Mutating a minibinder against limonene-1,2-epoxide hydrolase

Target, limonene-1,2-epoxide hydrolase from Actinomycetota: MSEPHVSPEPPASSGPDPKPNPGPDSGTDTDTSSASEPRAVVRAFLTALERLDADAALALVSDDVVYQNVPLPPARGRVAVEKQLRWMLRHGTGFEARIHHLAADGPVVLTERTDVLRAGSWEAEFWVCGTFEVRDGRVVLWRDYFDWATFLAASARGAGRALFFQAAAAVAARRRNSP

Starting minibinder, 65 residues: QSMQYVFAATVLAAARLLVKLLAELGDDELREAITEQARETIERLMEDDDDDFDYEEFERIVQSA

The site was mostly helical. At one end lay the target's aromatic residues Trp87, Trp122, Trp148 and Phe151. From there it ran along small side chains (Ser155, Ala156, Ala159, Gly160) to Leu163, Phe164 and Ala167, ending at Arg174 and Arg175. The binder met this surface with its first two helices. All structures and binding effects below came from computation, and none was measured.

Design 1. With L18A in place, predicted binding fell. Leu18, in the binder's first helix, had rested against the target's Gly160, whereas alanine made no lasting contact. Glycine has no side chain, so reaching it probably took a long one from the binder. A new contact between binder Leu30 and target Phe164 did not compensate.

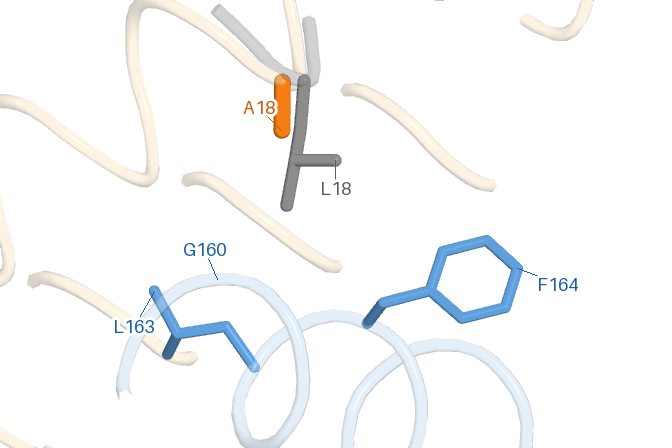
L18A near the target's Gly160, Leu163 and Phe164, with the old side chain in gray, the new one in orange and target residues in blue. Each close-up shows one of several predicted models, with close polar atoms joined by dashes; the text counts only contacts that most of the models share.

Design 2. Carrying Q1L, the binder was predicted to attach more firmly. Its first residue left the target's polar Gln84 and settled against Leu72. Pairing two leucines buries nonpolar surface, which may explain the gain. This became the best design so far.

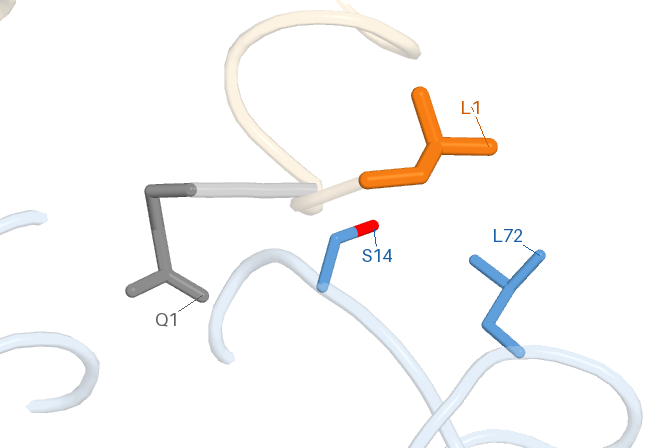
Q1L near the target's Ser14 and Leu72, with the old binder laid onto the new pose.

Design 3. The A15V variant was expected to bind worse than the best design so far. Alanine and valine both only grazed the target's Leu163. Binder Ile34 gained contact with target Phe164, but binder Glu29 lost its salt bridge to target Arg174. Valine, branched close to the backbone, may have sat poorly in the first helix.

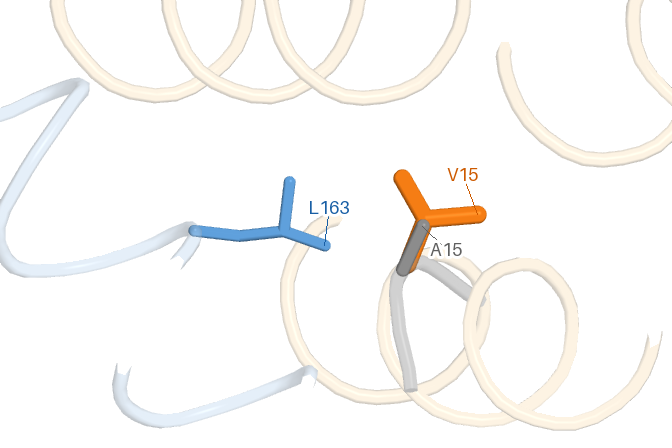
A15V beside the target's Leu163.

Design 4. The F7P, E29Q form was predicted to grip far less tightly, and it could not be placed reliably on the target. Binder Phe7 had nestled among the target's Trp87, Met88, Leu117, Trp122 and Phe151, while binder Glu29 had paired with Arg174 and Arg175. Proline removed the ring and can break a helix, and glutamine removed the charge. Either could have been responsible.

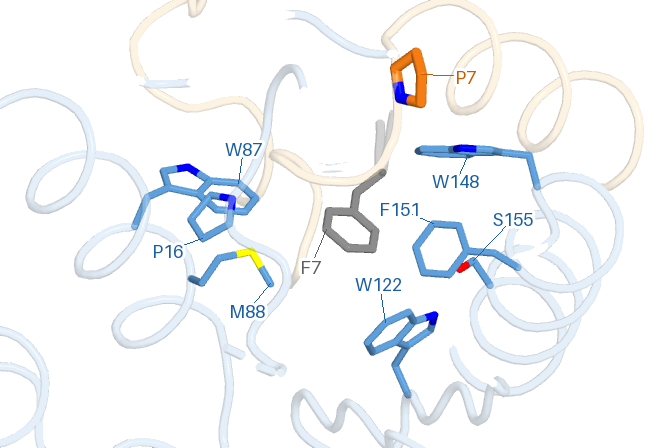
F7P near the target's Trp87, Met88, Trp122 and Phe151, with the variant laid onto the earlier design's pose.

Design 5. With A14N, E29R and L45P in place, predicted binding fell sharply, leaving no trustworthy model of the complex. Asparagine added polar bulk where alanine had met the target's Ala159. Arginine put a positive charge where glutamate had faced two target arginines. Proline threatened the second helix where leucine had lain against the target's Trp87. These effects could not be separated.

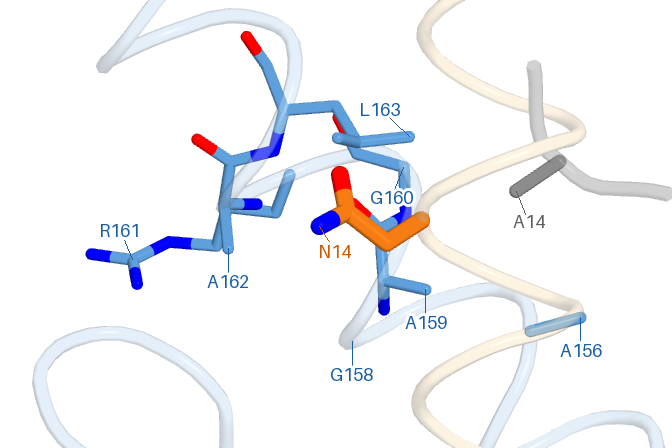
A14N near the target's Ala156, Ala159 and Gly160, with the variant laid onto the earlier design's pose.

Design 6. Carrying M3Y, the binder was expected to attach far less firmly, and its position became uncertain. Binder Met3 had fitted against the target's Trp148 and Phe151. Methionine can bend to follow a hollow, and the broad, rigid ring of tyrosine probably could not fit the same space.

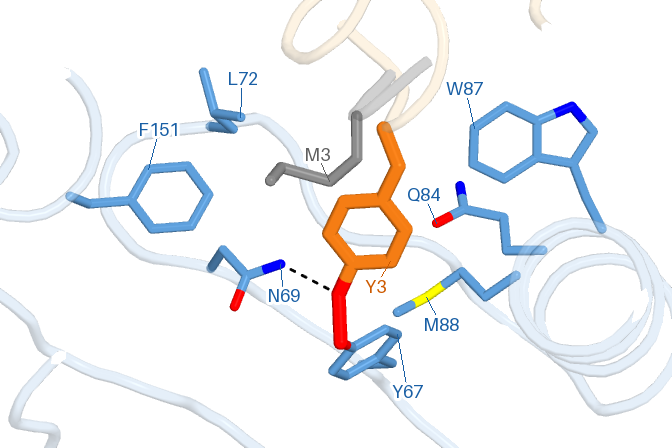
M3Y among the target's Tyr67, Asn69, Leu72, Trp87 and Phe151.

Design 7. The R31A variant was predicted to bind far better. Neither arginine nor alanine at this second-helix position had a lasting target contact, though binder Ile34 now reached target Leu163. The helix may have settled differently, but the contacts did not account for so large a gain. This became the best design so far.

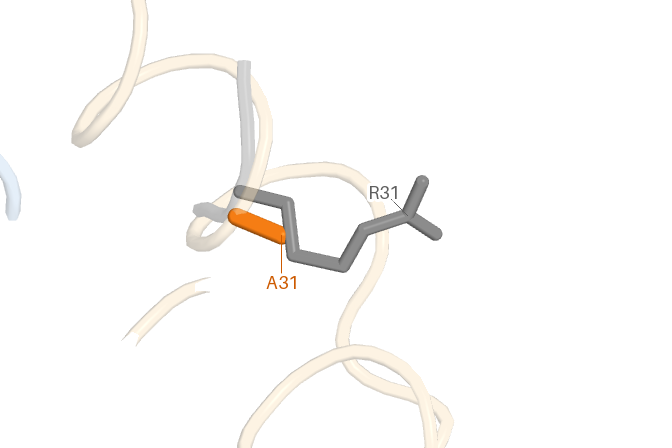
R31A, with no target residue close enough to be drawn.

Design 8. The A15M, L18V form had a far weaker predicted grip. Methionine, despite its length, only brushed the target's Leu163, and valine nearly lost the contact Leu18 had made with the target's Gly160. This agreed with the earlier cost of shortening residue 18 or enlarging residue 15, although the share of each was unknown.

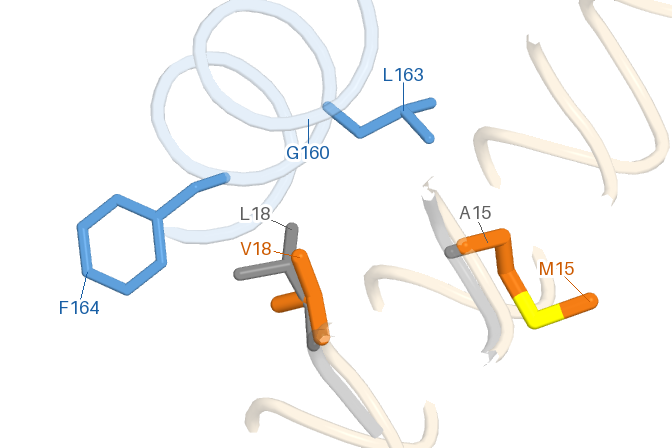
L18V and A15M near the target's Gly160, Leu163 and Phe164.

Design 9. With L45N in place, computed binding dropped steeply. Asparagine kept leucine's contacts with the target's Trp87 and His91, including the backbone hydrogen bond to Trp87, and added a hydrogen bond to His91. However, binder Met3 lost target Trp148, and binder Phe7 lost target Met88 and Leu117. The new bond apparently could not repay looser nonpolar packing.

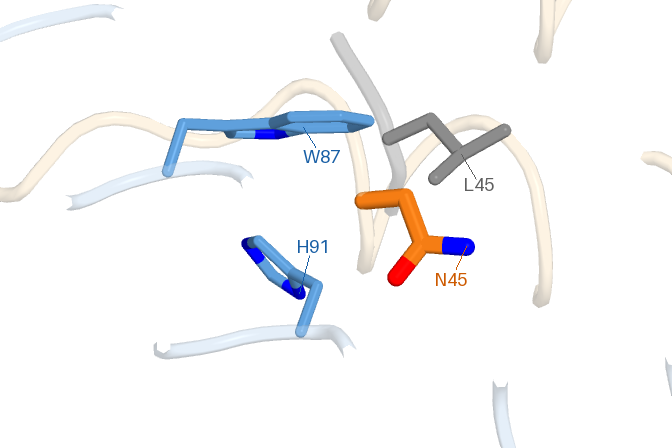
L45N beside the target's Trp87 and His91.

Design 10. Carrying L1M, F7S and L18E, the binder was predicted to attach far less firmly. Methionine lost the light touch of Leu1 on the target's Leu72 and Pro73. Serine left Phe7's pocket largely empty, just skimming the target's Trp87. Glutamate still met the target's Gly160 but brought charge to a nonpolar surface, and binder Ile34 lost target Leu163. Removing the ring was a plausible cause, though it was not isolated.

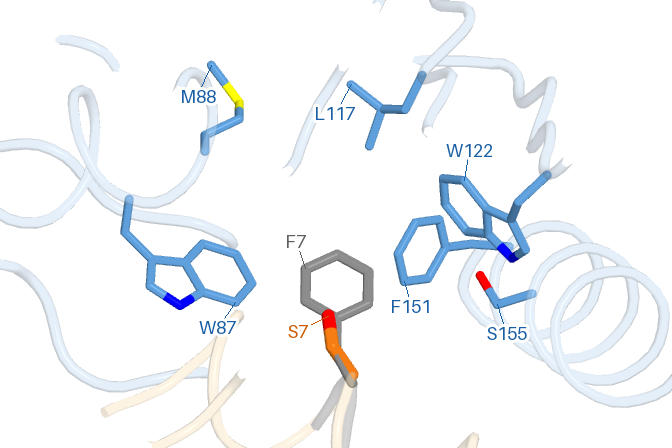
F7S among the target's Trp87, Met88, Leu117, Trp122 and Phe151.

Design 11. The T10V, A15G, I34A variant was expected to bind better. Valine kept threonine's contacts with the target's Ser155 and Ala156, with a methyl replacing the hydroxyl. Gly15 still grazed target Leu163, while Ala34 gave up that residue and only brushed Ala167. Binder Gln37 also lost target Ala167. Meanwhile, binder Leu18 moved from the target's Gly160 to Leu163 and Phe164. The smaller side chains may have made room for this more hydrophobic pairing, but no single mutation could be credited. All three carried forward in the best design so far.

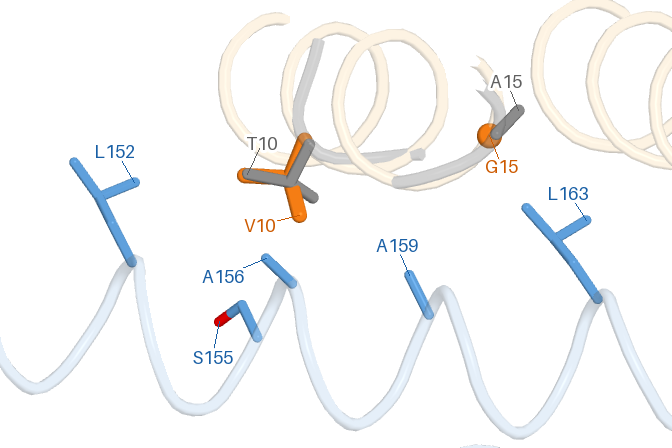
T10V and A15G near the target's Ser155, Ala156, Ala159 and Leu163.

Design 12. The Q37G form was predicted to grip about as tightly as the best design so far. Glutamine, in the second helix, had leaned on the target's Gln166, whereas glycine made only glancing contact with Gln166 and Leu163. That side chain seemed to contribute little. The mutation was not kept.

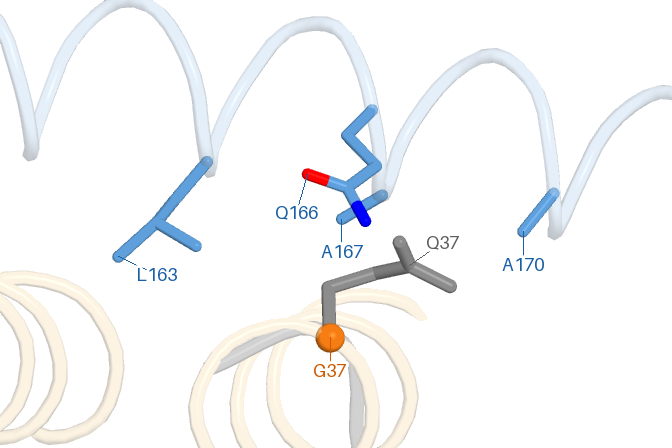
Q37G near the target's Leu163, Gln166, Ala167 and Ala170.

Design 13. With E36R, Q37G and S64A in place, predicted binding stayed roughly level. Arginine replaced a salt bridge to the target's Arg174 with a close approach of like charges. Gly37 behaved as before, and residue 64, in the third helix, stayed off the interface. The salt bridge was apparently dispensable, perhaps because water screens exposed charges. None of these mutations was kept.

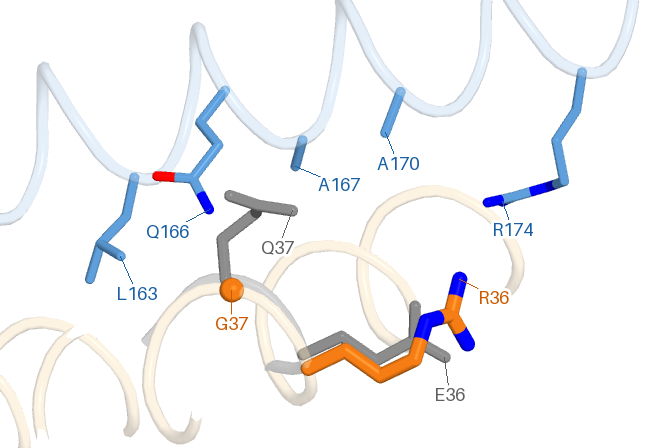
Q37G and E36R near the target's Gln166, Ala170 and Arg174.

Design 14. Carrying L45H, the binder was expected to attach far less firmly. Histidine retained the contacts with the target's Trp87 and His91 and the backbone hydrogen bond, so the contacts did not explain the drop. Together with L45N, the result suggested that polar side chains substituted poorly for leucine here.

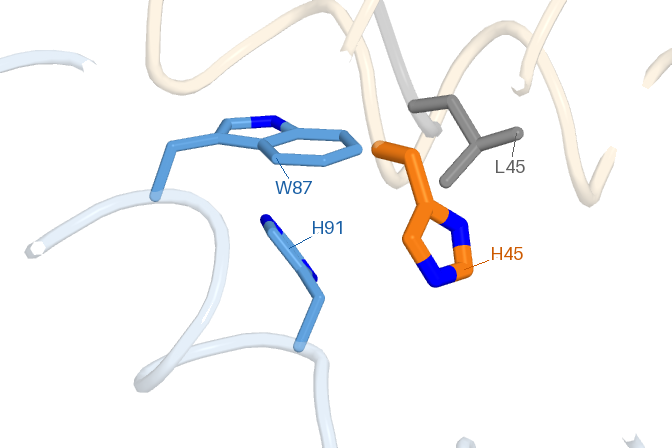
L45H beside the target's Trp87 and His91.

Design 15. The Q4P variant was predicted to bind about the same. Proline lay against the target's Trp87, as glutamine had. It is often tolerated in a helix's first turn, where its missing backbone hydrogen matters little, and that may have applied here. The best design so far was unchanged.

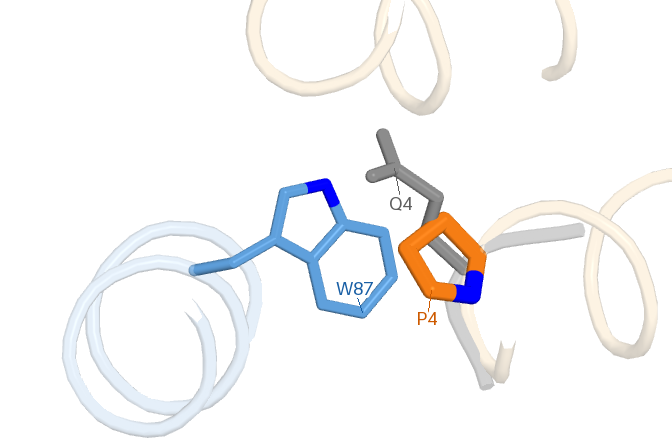
Q4P beside the target's Trp87.

Design 16. The D49V, A65L form had a tighter predicted grip. In the loop after the binder's second helix, Asp49 had formed a salt bridge with the target's Lys83, and valine lay against Trp87 instead. Residue 65 had no lasting target contact in either form. Nonpolar cover for the tryptophan was the likelier explanation, though the mutations were not tested separately. This became the best design so far.

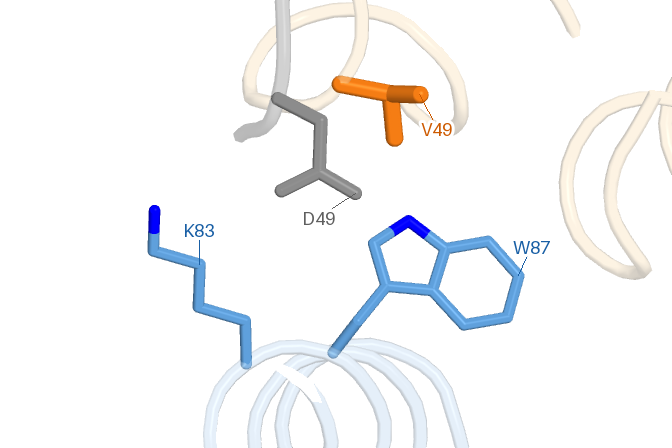
D49V near the target's Lys83 and Trp87.

Design 17. With M3Q and F7S in place, predicted binding fell sharply. Binder Met3 had touched the target's Asn69, Leu72, Trp148 and Phe151, but glutamine offered only a hydrogen bond to Asn69. Serine lost Phe7's hold on the target's Trp122 and Phe151 and scarcely reached Trp87. Together, the two polar residues probably left too much of the aromatic patch uncovered.

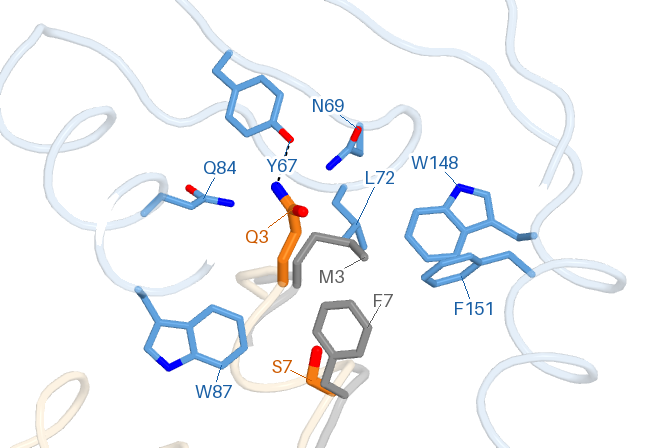
M3Q and F7S near the target's Asn69, Leu72, Trp87, Trp148 and Phe151.

The best overall was design 16, carrying Q1L, T10V, A15G, R31A, I34A, D49V and A65L. It was predicted to bind far better than the starting design, and its interface was modelled with confidence.

Final sequence: LSMQYVFAAVVLAAGRLLVKLLAELGDDELAEAATEQARETIERLMEDVDDDFDYEEFERIVQSL

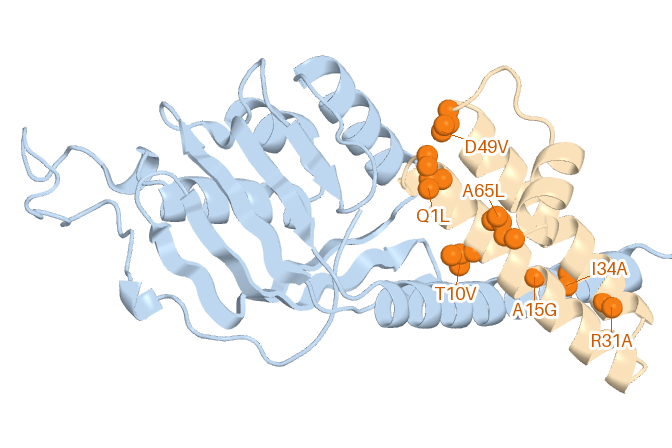
The final complex, with the target in pale blue, the binder in pale orange and the side chains that differ from the start as orange spheres.

The predictions favored a binder that covered both nonpolar ends of the site. At the aromatic end, they favored leucine at binder position 1 against target Leu72, flexible methionine at 3 against Trp148 and Phe151, and leucine at 45 against Trp87. Phenylalanine at 7 and valine at 49 also covered Trp87, though both were changed only in combination. At the other end, they favored a long hydrophobic side chain at binder position 18, which finished against the target's Leu163 and Phe164, with binder Leu22 and Leu30 also meeting Phe164.

Between the ends, the favored design had compact residues at binder positions 10, 14, 15 and 34. Alanine was strongly preferred to arginine at 31, away from the target. Binder Glu29, Glu36, Glu47 and Asp48 paired with target arginines, but no design isolated their value, and positions 4, 36 and 37 tolerated the changes tried. The predictions argued against tyrosine at 3, added bulk at 15, a shorter side chain at 18 and polar residues at 45. Every design that removed Phe7 or put proline in a helix beyond its first turn also fared far worse.